The target was the HTH gntR-type domain-containing protein from Subtercola boreus.

Target sequence: MPLHEQVAASIRRAISDGEARQGQRIPHAKDLAAVLGVNSNTVLRAIHLLRDEGLLEAGRGKAITVSGTPEKGALVAKVNDLIAFAHSRGYGRSELVRMIELYPAGIETISVTGAS

Starting minibinder sequence: SLSPEEEAKYKELAKKAGIDLDNNPEALKLLLKLMDFFAIYNGESEEEFFESIKKTKEKDPKKALKKIANERLKDLEGDEELAEKLREILKEQ

In silico complex, binder last:
């Protein structure tokens, strides 16, 4: 797992566990990188990822703050776990997106067949 | 996305700093990307960013913005991936 994804996963876990609460400020990338002992680019990439996931607010005119709920943090974590699992099995994001778009009733079907 | 009110604000701030962003959507886009980058990186405020533009004494919006970014690239030389990301923003406008 790339280092910026590890940093993002740690912050995402803190949101899902309720340790990083909605509205809580996160240090900007330069300072957080110094605390974590990683490059500032690693933290900047993690912050961009978490912003794209809807878990942080950040950018011009804004402090970096937690915008995600524990429930959203947990959902995003499960999506990332699925992507990582699929990648380890040779499936890309395009295939996952296609499966999600094509299998509207698949959760119940998949659960029944997978349990058997 | 940028509201009409935010766009008008940034065009007015840019004018006070010596550059004209009217009818220049590419320069406005570059300005927003640079402001976003430095706000997240080191907490730079909008006021600090526009003061930097004023200090360039450049009237051409793209030249002013590139001058700021190029000077700040020197501060990023210890992080080549971060410096390259800033260079990409400058090339793509």

The structures and the effect of every substitution were inferred from computer predictions, not measured.

I40V, in helix 2 of the binder, rendered it far less potent at binding the target in the prediction. I40 had packed against target I47, A58 and G59 while its backbone hydrogen-bonded to that of target A29. The variant could not be placed reliably on the target. Valine is only one carbon shorter, which suggests that this patch needed a close fit. The starting sequence remained the working design.

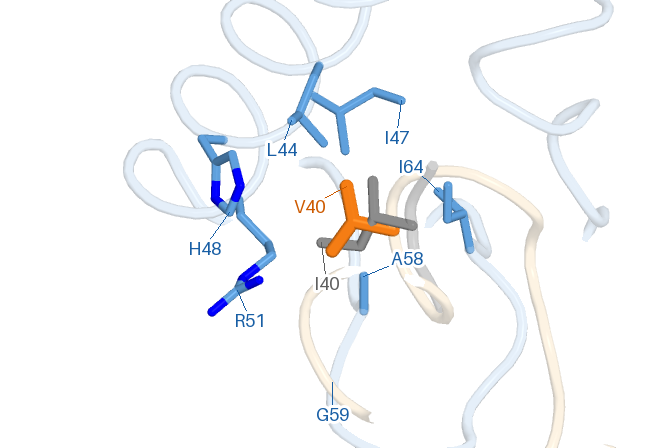
I40V beside target residues including I47, A58 and G59, with the old side chain gray, the new one orange and the target's residues blue. These views use one predicted model apiece and draw its polar contacts as dashes; the discussion ignores those that don't recur across predictions.

Swapped into the working design together, D36T and I40W severely impaired predicted binding. Binder D36, also in helix 2, had formed a salt bridge with target R51. Threonine lacks the charge for that, and tryptophan may have been too bulky for the space I40 filled. No dependable binding mode emerged, and the damage could not be apportioned between the substitutions. Neither was kept.

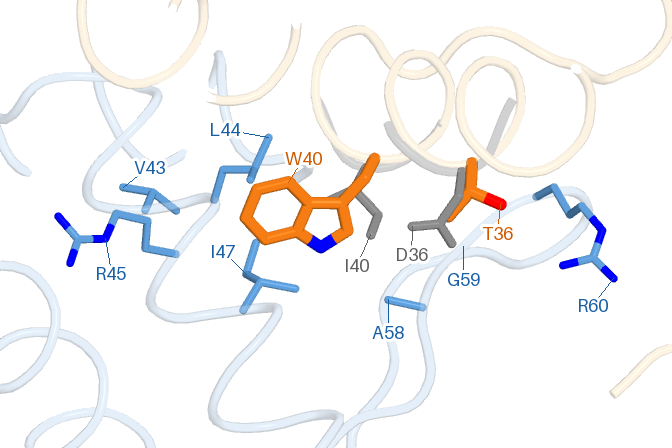
D36T and I40W, overlaid on the earlier design's pose, near target L44, I47, A58, G59 and R60.

With D36Q, computed binding came out far weaker than for the working design. Glutamine can still form hydrogen bonds, but it is longer than aspartate and neutral, so it could not preserve the salt bridge to target R51. The binder's position became uncertain, suggesting that polarity alone was not enough here.

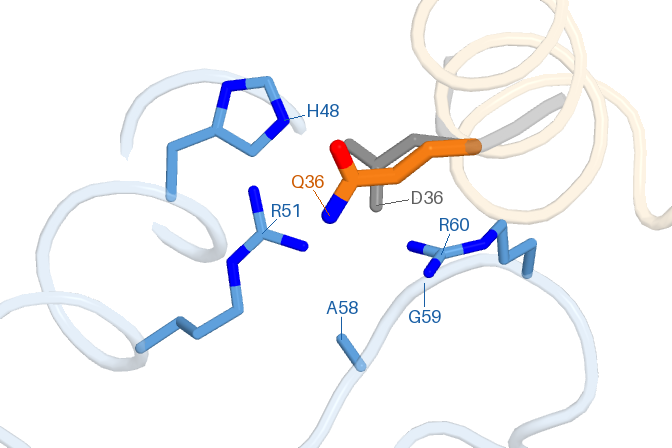
D36Q, overlaid on the earlier design's pose, near target H48, R51 and R60.

For the D36A variant, binding was expected to decrease sharply relative to the working design, and again no clear pose was found. Alanine favors helices and is unlikely to crowd anything, so the missing carboxylate was the likelier cause. Every replacement tried at binder position 36 had removed the negative charge facing target R51, and D36 stayed.

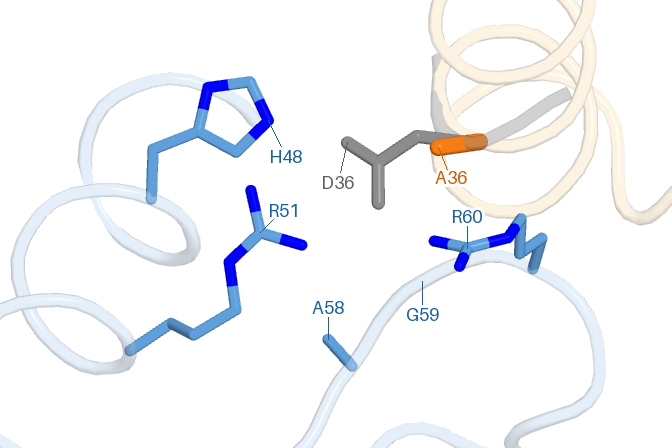
D36A, overlaid on the earlier design's pose, near target H48, R51 and R60.

The predicted binding call for N42Q, in helix 2, was a loss. Binder N42 had only grazed target H28 and K30, and the longer glutamine grazed just H28. Elsewhere, binder A39 gained packing against target G61, but binder Y10 lost its hydrogen bond to target R60 and binder L32 lost its packing on that arginine. The extra methylene may have shifted how the binder sat, and the substitution was dropped.

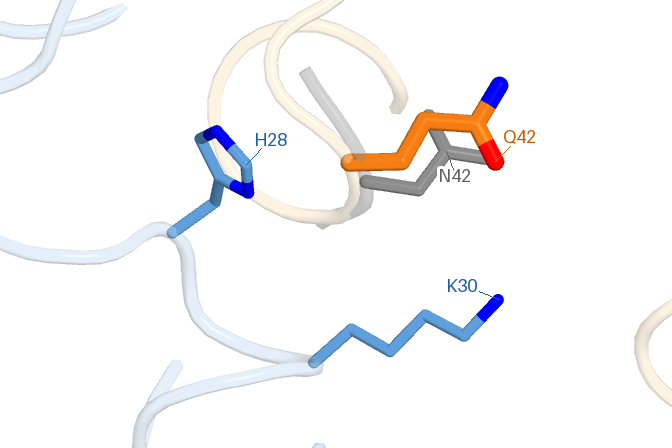
N42Q with target H28 and K30.

As far as modelled binding went, N42D was highly detrimental. Aspartate is nearly the same shape as asparagine, and its charge might have seemed a match for target K30, yet the variant had no convincing placement. The faint contacts of N42 did not explain so large an effect. The working design kept its asparagine.

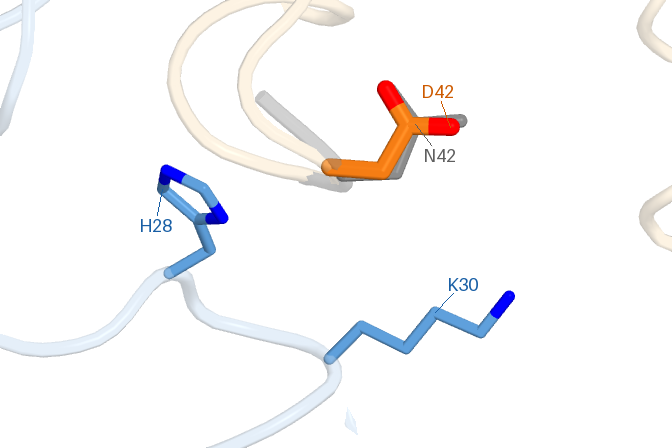
N42D with target H28 and K30.

E81G, in helix 5, rendered the binder more potent in the prediction. The glutamate had packed against and hydrogen-bonded to target N41 and formed a salt bridge with target R45, whereas glycine merely brushed N41. Lost contacts cannot by themselves explain a gain. One possibility is that the side chain cost more in crowding or in shedding water than its interactions repaid. This variant became the working design.

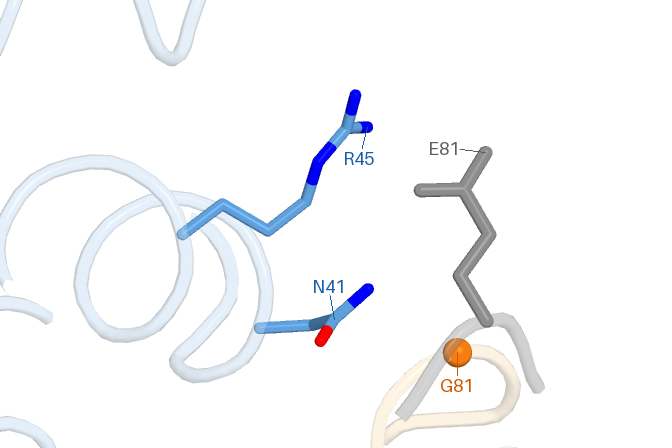
E81G with target N41 and R45.

Introduced into that design, K85F impaired predicted binding. Binder K85, in helix 5, had reached target L44 and H48 in the starting complex but had no consistent partner after E81G. Phenylalanine packed against target L44, R45 and H48, while binder Y10 lost its hydrogen bond to target R60. The ring may have been accommodated at the expense of the fit elsewhere, and it was not adopted.

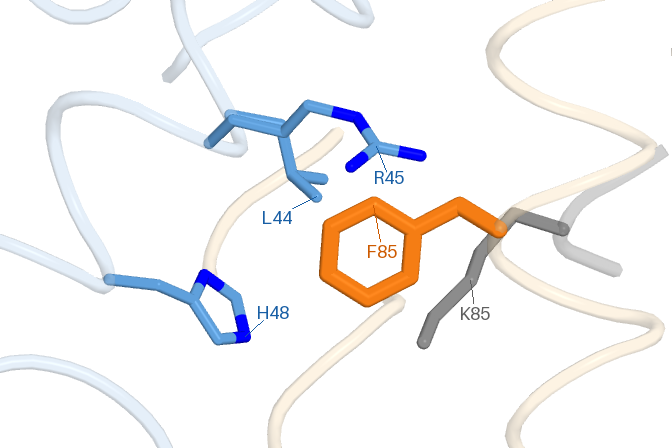
K85F with target L44, R45 and H48.

With L32A, modelled binding came out much weaker than for the working design. Binder L32, in helix 2, had rested against target R60, whose long side chain offers a packing surface as well as a charge. With the much shorter alanine, the complex was no longer well defined. This design appeared to depend on the leucine, which was retained.

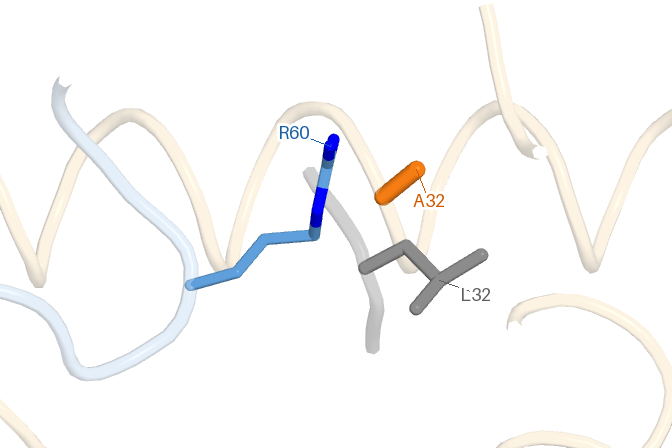
L32A with target R60.

Once E6R was made in helix 1, binding was expected to fall far below that of the working design. Binder E6 had made only glancing contact with target R60, but the variant yielded no trustworthy pose. Charges act at a distance, so replacing an acid with a base near that arginine could have turned attraction into repulsion.

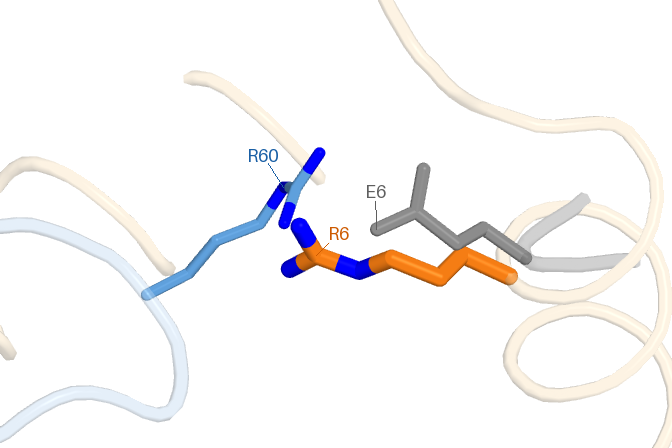
E6R, overlaid on the earlier design's pose, with target R60.

The computed binding call for E6V was a large loss, again without a reliable placement. Valine is uncharged, so repulsion from target R60 could not account for both results at this position. Losing the negative charge fit both, as did some disturbance of helix 1, though the slight contact established neither explanation. E6 stayed.

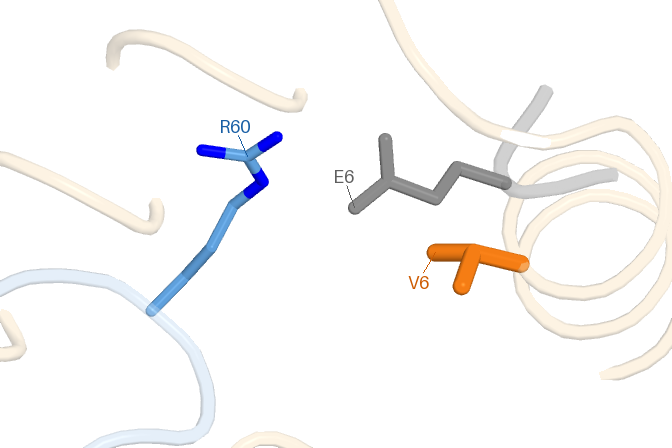
E6V with target R60.

For predicted binding, N42M was strongly detrimental. In the current working design, binder N42 shared a hydrogen bond with target H28 that involved the backbone, and the methionine variant had no settled position on the target. A longer amide, an acid and a hydrophobic chain had now all fared worse than asparagine, hinting that both its size and its neutral amide mattered.

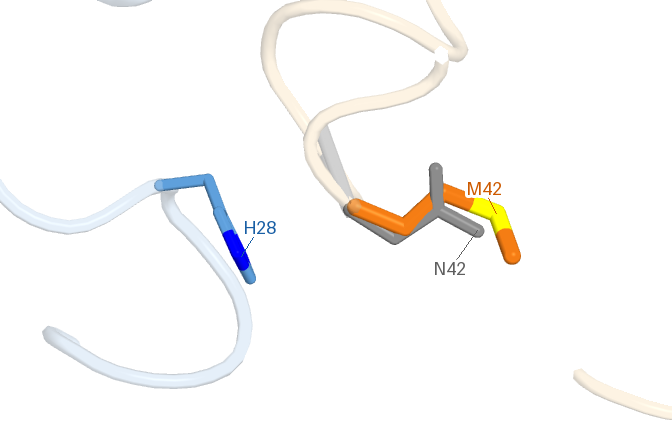
N42M with target H28.

G81N rendered the binder far less potent in the model. Asparagine packed against target N41, which the glycine had scarcely reached, so closer contact again accompanied a poorer result. Taken with the original glutamate, this suggested that binder position 81 was best left without a side chain. G81 was kept.

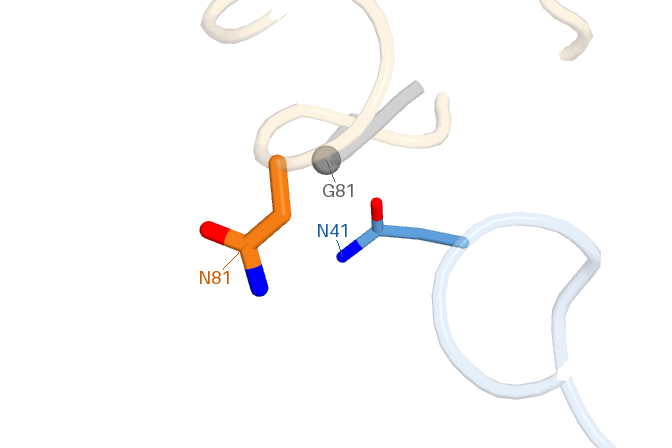
G81N with target N41.

Swapped into the working design as a pair, L82G and K85F boosted predicted binding. Binder L82, in helix 5, had packed on target N41, and glycine only skimmed target S40, N41 and L44. F85, replacing a lysine without a stable partner, lay against target N41, L44, R45 and H48. Farther away, binder D36 gained packing on target G59 and a hydrogen bond to the backbone of R60, and binder A39 met target G61. The hydrogen bonds from binder Y10 to target R60 and from binder Y41 to target H28 disappeared, as did the packing of L32 on R60.

Since K85F alone had been unfavorable, removing the leucine may have let the ring settle against the target. L82G was never tried alone, however, so its own contribution remained unknown. Both substitutions entered the working design.

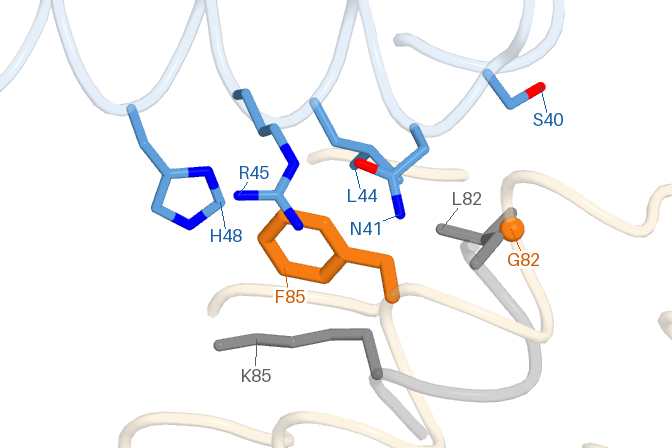
L82G and K85F with target S40, N41, L44, R45 and H48.

With M35V, in helix 2, computed binding came out about equal to that of the working design. Methionine and valine both packed against target R60, so a shorter, branched hydrophobic side chain seemed sufficient. With no clear advantage to the change, M35 was retained.

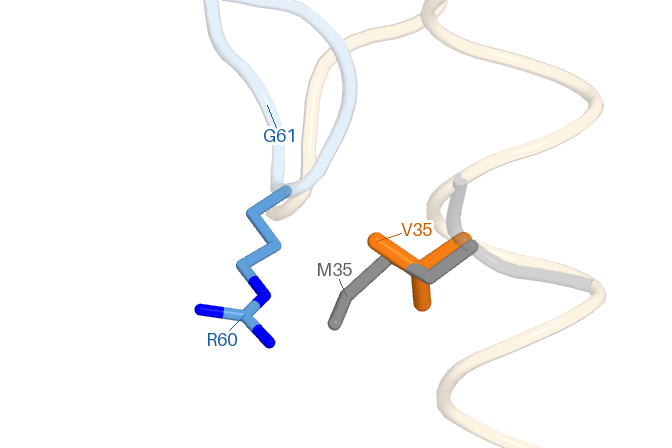
M35V with target R60 and G61.

For the Y10I variant, in helix 1, binding was expected to increase relative to the working design. The tyrosine had already lost its hydrogen bond to target R60, and isoleucine preserved the remaining packing. Binder E46, in helix 3, gained a salt bridge with R60 and packing on target G61, while the contacts D36 and A39 had just acquired were lost. The smaller side chain may have let the arginine pair with E46. Y10I was carried forward.

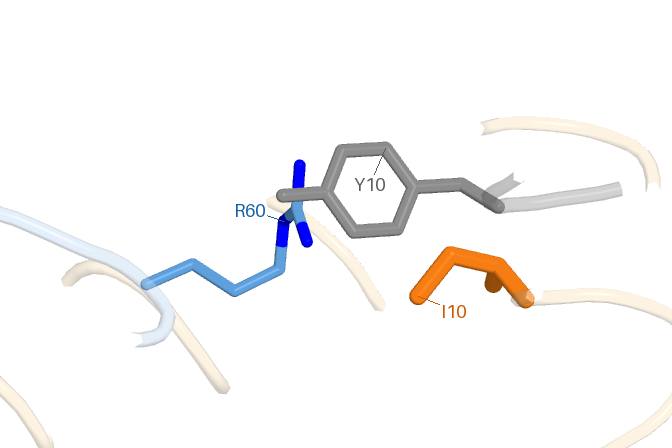
Y10I with target R60.

The predicted binding call for L32A, tried on this updated design, was essentially no change. Binder L32 had resumed packing on target R60, and alanine only just reached it. The same substitution had been very damaging before L82G, K85F and Y10I were present. The new E46 salt bridge or the remodelled helix 5 contacts may have made the leucine dispensable, but no variant separated these possibilities. L32 stayed.

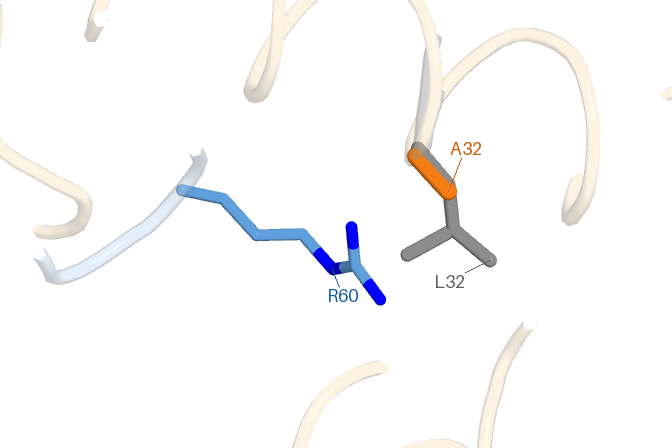
L32A with target R60.

The best design overall carried Y10I, E81G, L82G and K85F. It had a confidently modelled interface and was predicted to bind far better than the starting design.

Final sequence: SLSPEEEAKIKELAKKAGIDLDNNPEALKLLLKLMDFFAIYNGESEEEFFESIKKTKEKDPKKALKKIANERLKDLEGDEGGAEFLREILKEQ

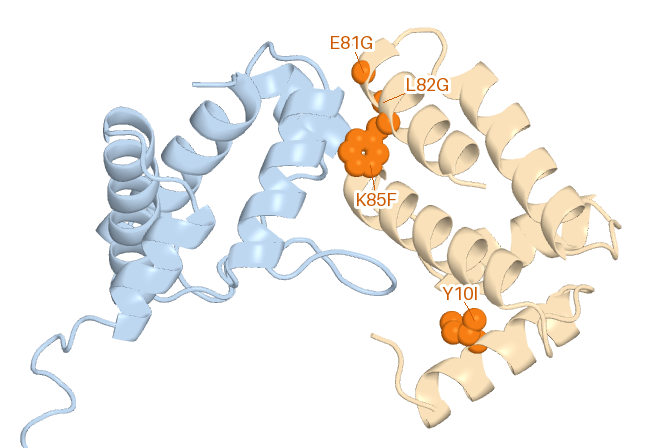
The whole final complex, with the target pale blue, the binder pale orange and the side chains that differ from the start shown as orange spheres.

For this target, the predictions favored a closely fitted helix 2. They called for isoleucine at binder position 40, against target I47, A58 and G59, and aspartate at 36, opposite target R51. Shortening the first or neutralizing the second was very costly. Binder I40 and Y41 also made backbone hydrogen bonds to the target's A29 and K30 segment, while binder F37 and Y41 covered target L44 and binder A39 lay on target G59. Binder D79, in a loop, hydrogen-bonded to target S40, although the side chains at 37, 39, 41 and 79 were never varied.

Around target R60, the predictions favored hydrophobic packing from binder positions 10, 32 and 35, with a salt bridge from E46. Isoleucine did better than tyrosine at 10, valine was tolerated at 35, and alanine was tolerated at 32 only in the final design. In helix 5, they favored glycine at 81 near target N41, and phenylalanine at 85 against target L44 and H48 when paired with glycine at 82. They argued against restoring a polar side chain at 81, placing the ring at 85 while L82 remained, or replacing E6 or N42, both of which mattered more than their light contacts suggested.